Designing a nanobody against an SsgA family regulator

The target is an SsgA family sporulation/cell division regulator from Nonomuraea: MTTSTIKVTLTVAFADLPNQSMRVTAIFEPSDPYAVQFRFPTSPTWTFARNLLAEGLKSLAGGPVGEGDITIGPTEADDYVEIVLHPRSSKPTRLYARRDELGPFVAQAYKRVPDEREDDYIDWDGAWSALRRQTLDAGGGA

The starting nanobody, numbered sequentially along its chain, is: DVQLVESGGGLVQPGGSLRLSCAASESLPFPGYMAWYRQGPGEQRELVAVISYGGKAKYADSVKGRFTISRDNAKNMVYLLMSNLRPEDTAVYYCNRNNLEPWGQGTQVTVSS

A model of the two together, with the target as the first chain:
Amino acid sequence: MTTSTIKVTLTVAFADLPNQSMRVTAIFEPSDPYAVQFRFPTSPTWTFARNLLAEGLKSLAGGPVGEGDITIGPTEADDYVEIVLHPRSSKPTRLYARRDELGPFVAQAYKRVPDEREDDYIDWDGAWSALRRQTLDAGGGA
Amino acid sequence: DVQLVESGGGLVQPGGSLRLSCAASESLPFPGYMAWYRQGPGEQRELVAVISYGGKAKYADSVKGRFTISRDNAKNMVYLLMSNLRPEDTAVYYCNRNNLEPWGQGTQVTVSS
Repeated sequence: MTTSTIKVTLTVAFADLPNQSMRVTAIFEPSDPYAVQFRFPTSPTWTFARNLLAEGLKSLAGGPVGEGDITIGPTEADDYVEIVLHPRSSKPTRLYARRDELGPFVAQAYKRVPDEREDDYIDWDGAWSALRRQTLDAGGGA
Repeated sequence: DVQLVESGGGLVQPGGSLRLSCAASESLPFPGYMAWYRQGPGEQRELVAVISYGGKAKYADSVKGRFTISRDNAKNMVYLLMSNLRPEDTAVYYCNRNNLEPWGQGTQVTVSS
């Protein structure tokens, strides 16, 4: 399958620093079709389920959606989506991403790999080989 | 920084069954591949089963038809149901992910009459 990676730049702002936006690289790799990555300039890369992002973009009146350490939902203004990282921690991180940037990225990802067809894009031999090689690179248990 | 904790191992007779569980120290949903590995006495760790976020699975030939990998994405859990166990399945079992986390302590499975 010769499908290229989608990379776009998103403008995001942290709730704690509302006047300071940052540029984040959003990445969708068709061979890992369930995941989207946000690569931050100064923070670890975050990995999201792409269906979670799609649900959050659709849930304007239904409130936030989410699994585990991430929730995604609408804001009072229609031009942003709120992403909350570690919502159950004592100090959750709140991000605001522009809907007019995140929406097209998610749509492009689903155009590249359709919903319910993700498993057709998985390179199983490649995935198996990569996971097997991890036994050679791991330091073992503590 | 994610810690993986395996559980559910034990001593079982040949032909028996066990269900292993793998928990992550944080609840962050992981949309990548999750996997089970095993390491027998004096052997290298080997890949046993892989599961995608959507639930499609692949198995090592030695366990195909006897083991079933599954996952609960909301809980960030992965499981291995082992049936018709054989003495050669004796090993410490480990879980991991395609972005390689530090290995846990594993869970011992011993198949002996």

All structures and binding changes here are a computer model's predictions, not experimental observations.

The first step puts histidine in place of Tyr53 and arginine in place of Lys56, both in the binder's CDR2. Tyr53 rests on the target's Tyr34 and Ala49, and Lys56 on its Asp119 and Trp124. How is the predicted favorability of binding affected? It goes down, so the starting design remains the baseline, the best design so far. Arginine keeps both contacts, but histidine loses Ala49, perhaps because its smaller, polar ring covers that spot poorly.

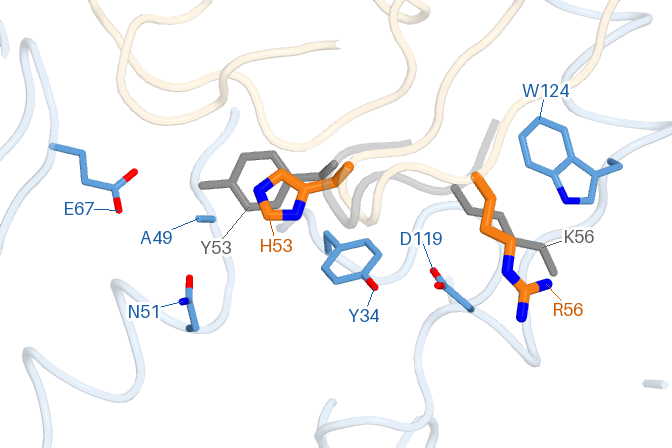
Histidine in place of Tyr53 and arginine in place of Lys56 near the target's Tyr34, Ala49, Asp119 and Trp124, with old side chains gray, new ones orange and target residues blue. Throughout, dashed lines are the polar contacts of just the one model drawn; the text goes by what most predictions agree on, which may be fewer bonds.

The binder's Val50 sits against the target's helical Trp124, Trp128 and Leu131, while Leu100 in CDR3 touches the target's Gln134. What is the computed outcome of isoleucine in place of Val50 and aspartate in place of Leu100? No meaningful shift, and the baseline stays. Isoleucine also reaches the target's Ala127, while aspartate lands near its like-charged Asp137, so a gain and a cost may cancel.

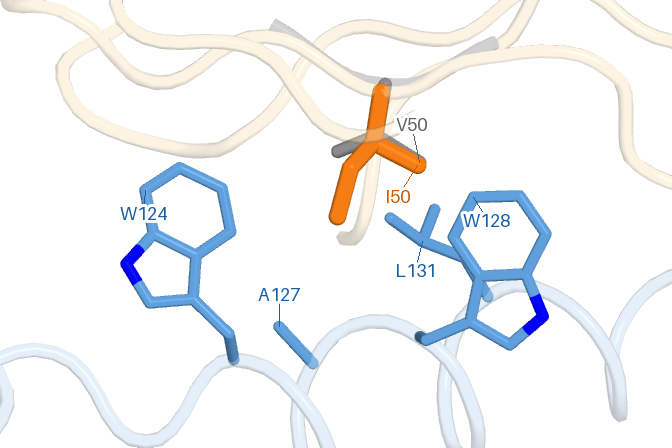
Isoleucine in place of Val50, with the target's Trp124, Ala127, Trp128 and Leu131.

Next come valine in place of Pro29, which in CDR1 touches the target's Glu67, and alanine in place of Ser52, which hydrogen-bonds to the target's Asp119 and meets its Trp124. Where is this variant predicted to land relative to the baseline? On par, and it is not adopted. Valine only grazes Glu67, and alanine keeps Trp124 without the hydrogen bond, suggesting that bond is dispensable.

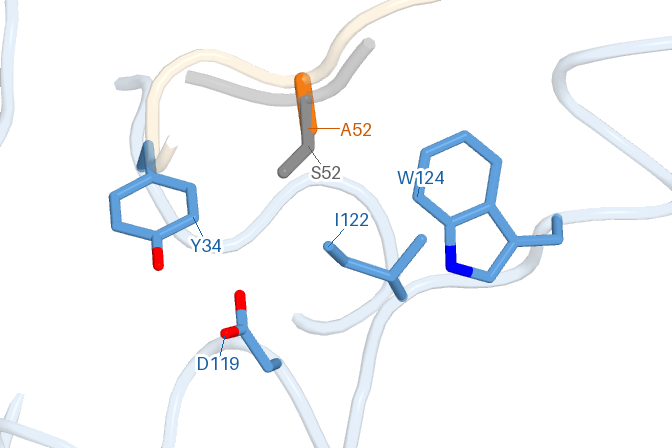
Alanine in place of Ser52, with the target's Asp119 and Trp124.

The binder's Gly54 skims the target's Tyr34, and Arg97 has a backbone hydrogen bond with the target's Gln134. Do arginine in place of Gly54 and glutamine in place of Arg97 leave predicted affinity intact? No, it drops. Arg54 forms salt bridges with the target's Asp115 and Glu118, but Gln97 has no steady contact, the binder shifts and CDR1 loses packing. The new charge pairs apparently cannot repay those losses.

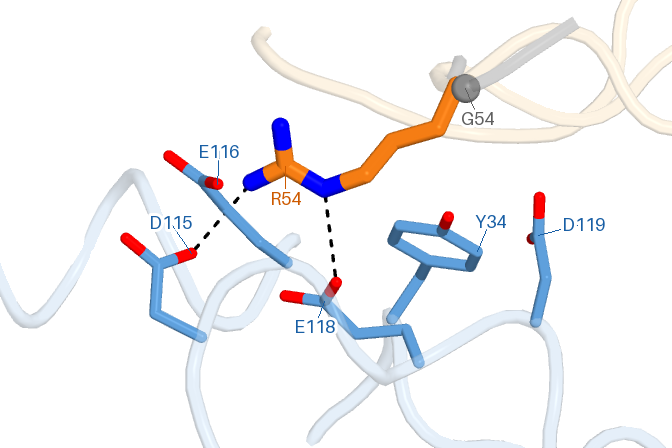
Arginine in place of Gly54 near the target's Tyr34, Asp115 and Glu118, with the old binder laid onto the new pose.

The binder's Leu28 lies against the target's Trp46, Asp69 and Ile70, and Ser52 against its Asp119 and Trp124. Would you keep phenylalanine in place of Leu28 and arginine in place of Ser52? Drop them; predicted binding suffers badly. The model finds no reliable placement for the binder, so crowding by either larger side chain is only a guess.

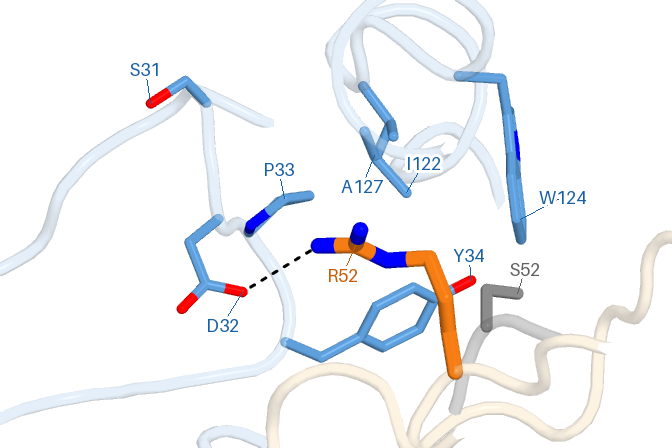
Arginine in place of Ser52, with the target's Asp32, Tyr34, Ile122 and Trp124.

The binder's Ser52 and Lys56 both meet the target's Asp119 and Trp124. With isoleucine in place of Ser52 and tyrosine in place of Lys56, what happens to the computed favorability of binding? It falls. Isoleucine touches the target's Tyr34, Ile122 and Trp124, and tyrosine hydrogen-bonds to Asp119 but leaves Trp124. CDR1 loses contacts, so the added bulk may unseat the neighboring loop.

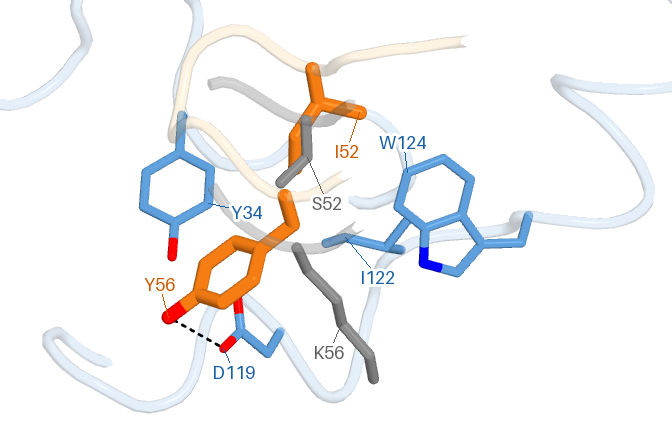
Isoleucine in place of Ser52 and tyrosine in place of Lys56, with the target's Tyr34, Asp119, Ile122 and Trp124.

What is the predicted result of tyrosine in place of Leu28, which touches the target's Trp46, Asp69 and Ile70, and asparagine in place of Val50, which touches its Trp124, Trp128 and Leu131? A large reduction. Tyrosine lies along the target's loop from Glu67 to Asp69, away from Trp46 and Ile70, and asparagine loses Trp124. Both give up hydrophobic contact, a likely cost.

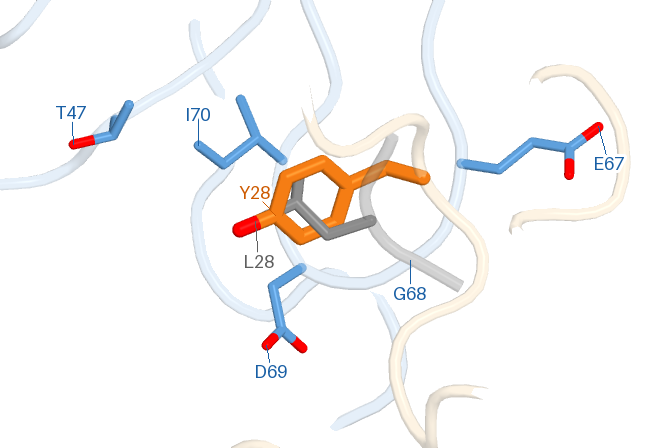
Tyrosine in place of Leu28 near the target's Glu67, Gly68, Asp69 and Ile70, with the old binder laid onto the new pose.

This step puts asparagine in place of Ser52, the hydrogen-bond partner of the target's Asp119, and aspartate in place of Asn98, which brushes the target's Asp32, Leu131 and Gln134. Where does the variant land in the predictions? Above the baseline, which it replaces. Both new residues touch the target only lightly, so their own contacts do not explain the gain. Resettling may contribute: the binder's Pro29, Tyr33 and Tyr53 gain contacts while Leu28 and Pro31 lose some.

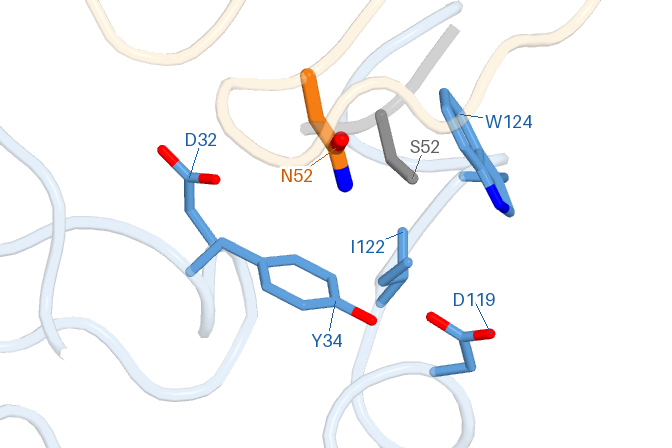
Asparagine in place of Ser52, with the target's Asp32, Tyr34, Ile122 and Trp124.

The binder's Lys56 now touches the target's Tyr34, Ile122 and Trp124 and forms a salt bridge with its Asp119. Lys58 lies on the target's Trp124 and Trp128 and pairs with its Asp125. Is predicted affinity unchanged by proline in place of Lys56 and arginine in place of Lys58? No, it increases, and both substitutions join the baseline. The salt bridges go, but the hydrophobic contacts remain, and the binder's Asn52 now hydrogen-bonds to the target's Asp32 and packs against its Ile122. Proline may hold CDR2 in a helpful shape.

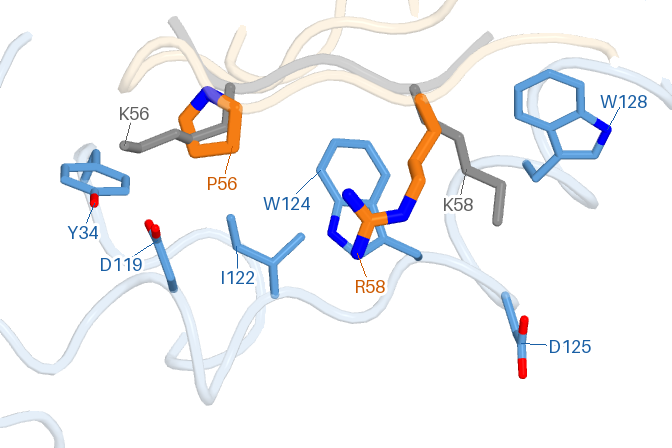
Proline in place of Lys56 and arginine in place of Lys58, with the target's Tyr34, Ile122, Trp124 and Trp128.

In this baseline the binder's Leu28 touches the target's Pro44, and Asp98 grazes its Leu131 and Gln134. Would you keep arginine in place of Leu28 and glycine in place of Asp98? Drop them; computed binding weakens. Arginine adds the target's Trp46 and glycine keeps the same faint contacts, so lost packing is no clear explanation. Glycine might loosen CDR3.

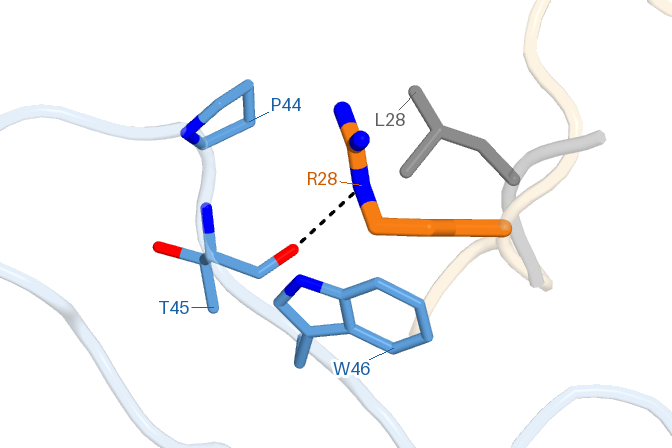
Arginine in place of Leu28, with the target's Pro44 and Trp46.

The binder's Pro31 only skims the target's Thr47, while Asn52 engages the target's Asp32 and Ile122. How do glycine in place of Pro31 and aspartate in place of Asn52 affect the predicted favorability of binding? It goes down sharply. Asp52 loses the hydrogen bond and faces the target's Asp32 with the same charge. Repulsion is plausible, and glycine, still just grazing Thr47, may also slacken CDR1.

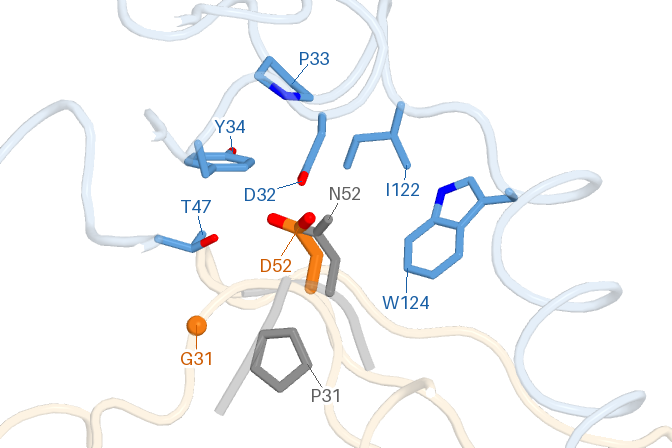
Glycine in place of Pro31 and aspartate in place of Asn52, with the target's Asp32, Tyr34, Thr47 and Ile122.

Take aspartate in place of Gly32, which lightly touches the target's Asp32 and Thr47, and tryptophan in place of Leu100, which rests on the target's Gln134. What is the modelled binding outcome? A reduction. Tryptophan makes a backbone hydrogen bond with Gln134, but the new aspartate presses against the target's Asp32, probably an unfavorable meeting in both space and charge.

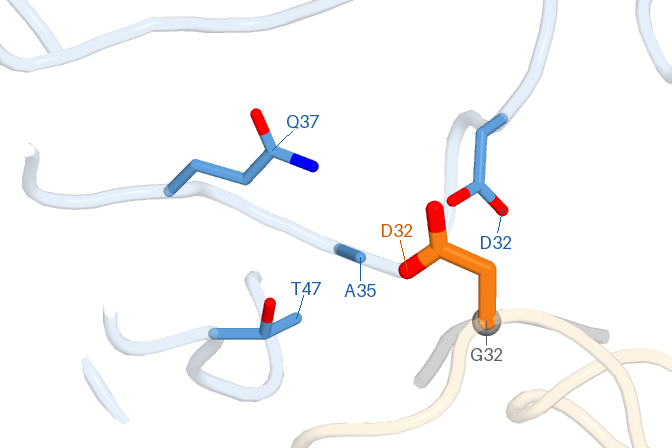
Aspartate in place of the binder's Gly32, with the target's Asp32, Ala35 and Thr47.

The binder's Val50 and Pro56 share the target's Trp124, with Val50 also on its Trp128 and Leu131, and Pro56 on its Tyr34 and Ile122. Where do the predictions put proline in place of Val50 and glutamate in place of Pro56? Far below the baseline. Glutamate gives up the packing and approaches the target's negative Asp119, and the binder's Asn52 loses its hydrogen bond. Pro50 keeps valine's contacts but may distort the backbone.

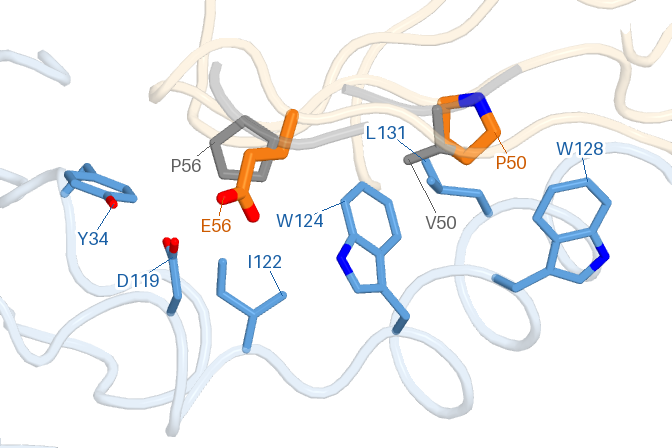
Proline in place of Val50 and glutamate in place of Pro56, with the target's Asp119, Trp124, Trp128 and Leu131.

The binder's Tyr33 touches the target's Asp32, Ile122 and Ala127, while Tyr53 covers its Tyr34, Ala35 and Thr47 through Ala49. They hydrogen-bond to the target's backbone at Ser31 and Ala49, respectively. Do phenylalanine in place of Tyr33 and leucine in place of Tyr53 leave computed affinity as it was? No, it rises, making this the baseline. Both hydrogen bonds disappear, but phenylalanine adds the target's Trp124 and leucine retains Tyr34 and Ala49. Nonpolar packing seems to matter more here than burying hydroxyl groups.

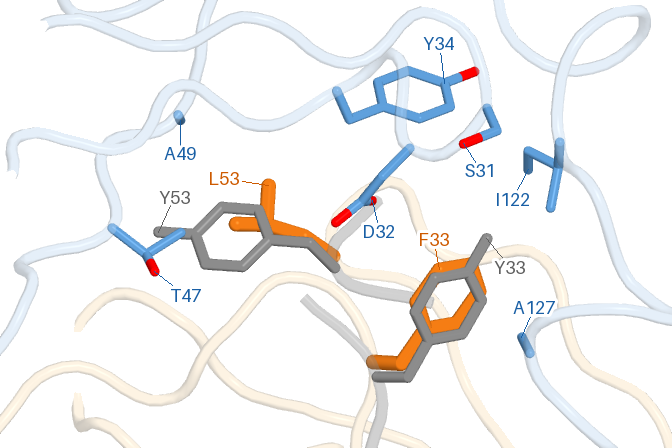
Phenylalanine in place of Tyr33 and leucine in place of Tyr53, with the target's Ser31, Asp32, Tyr34, Ala49, Ile122 and Ala127.

The binder's Gly32 grazes the target's Asp32, Ala35 and Thr47, and Pro56 sits on its Ile122 and Trp124. Would you keep arginine in place of Gly32 and isoleucine in place of Pro56? Drop them; predicted binding is much poorer. Arginine forms salt bridges with the target's Glu29 and Asp32, yet both Ile56 and the binder's Phe33 lose Ile122. Since aspartate at binder position 32 also accompanied a decline, room may matter more there than charge.

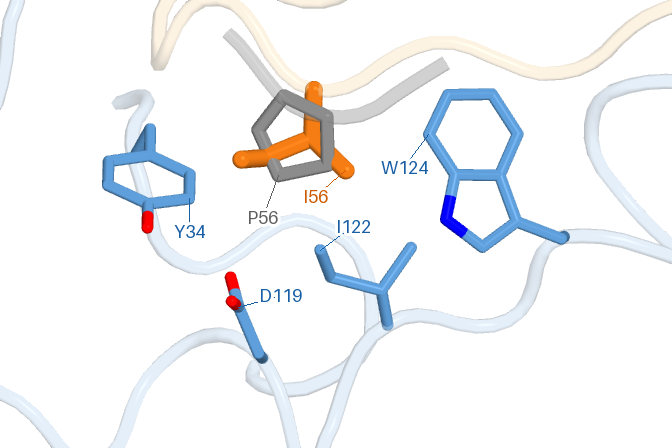
Isoleucine in place of Pro56, with the target's Tyr34, Asp119, Ile122 and Trp124.

Consider phenylalanine in place of Val50, on the target's Trp124, Trp128 and Leu131, and lysine in place of Gly54, beside its Tyr34. How does the modelled favorability of binding respond? It falls steeply. Phenylalanine adds the target's Ala127, and lysine bonds to its Asn51 and Glu67, but the binder's Phe33, Asn52 and Arg58 each lose packing. The larger side chains may wedge the surfaces apart.

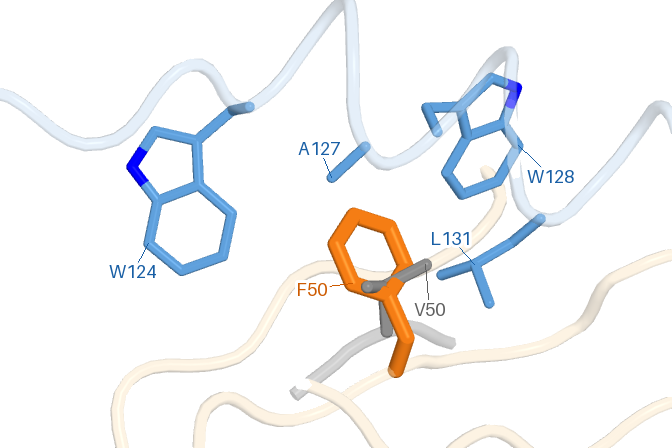
Phenylalanine in place of Val50, with the target's Trp124, Ala127, Trp128 and Leu131.

The best design carries Phe33, Asn52, Leu53, Pro56, Arg58 and Asp98. It is predicted to bind far better than the start, with a confidently modelled interface. Its sequence is: DVQLVESGGGLVQPGGSLRLSCAASESLPFPGFMAWYRQGPGEQRELVAVINLGGPARYADSVKGRFTISRDNAKNMVYLLMSNLRPEDTAVYYCNRDNLEPWGQGTQVTVSS

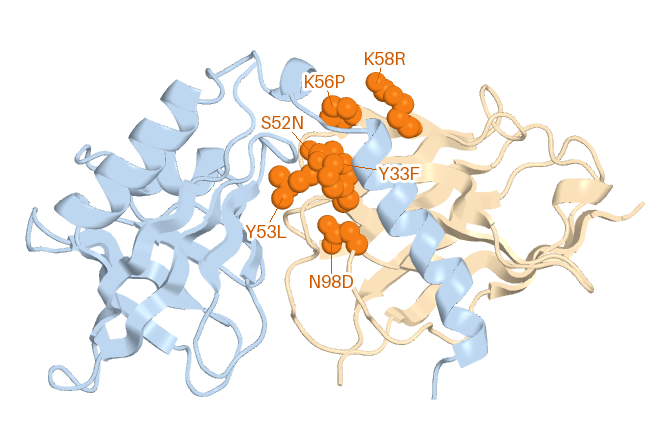
The final complex, with the target pale blue, the binder pale orange and side chains that differ from the start as orange spheres.

The predictions favor close hydrophobic cover of the target's Ile122, Trp124, Ala127, Trp128 and Leu131. On the binder, that means phenylalanine at 33, valine or perhaps isoleucine at 50, proline at 56 and arginine at 58, supported by the framework's Tyr37, Leu47 and Ala60. They also favor a neutral hydrogen-bonding asparagine at 52, facing the target's Asp32, and leucine at 53, against its Tyr34 and Ala49. At the edges, the binder's Leu28 and Pro29 cover the target's Trp46, Arg97 holds its Gln134, and Asp98 touches its Leu131.

Because substitutions came in pairs, individual preferences remain inferences. The predictions argue against replacing the binder's glycines at 32 and 54 with charged side chains, against aromatic or charged residues at 28, and against polar, bulky or proline residues at 50. They also disfavor acids at binder positions 32, 52 and 56, close to the target's Asp32 or Asp119, although Asp98 is tolerated near that same Asp32. New salt bridges appear to be a poor trade when they disturb the surrounding packing.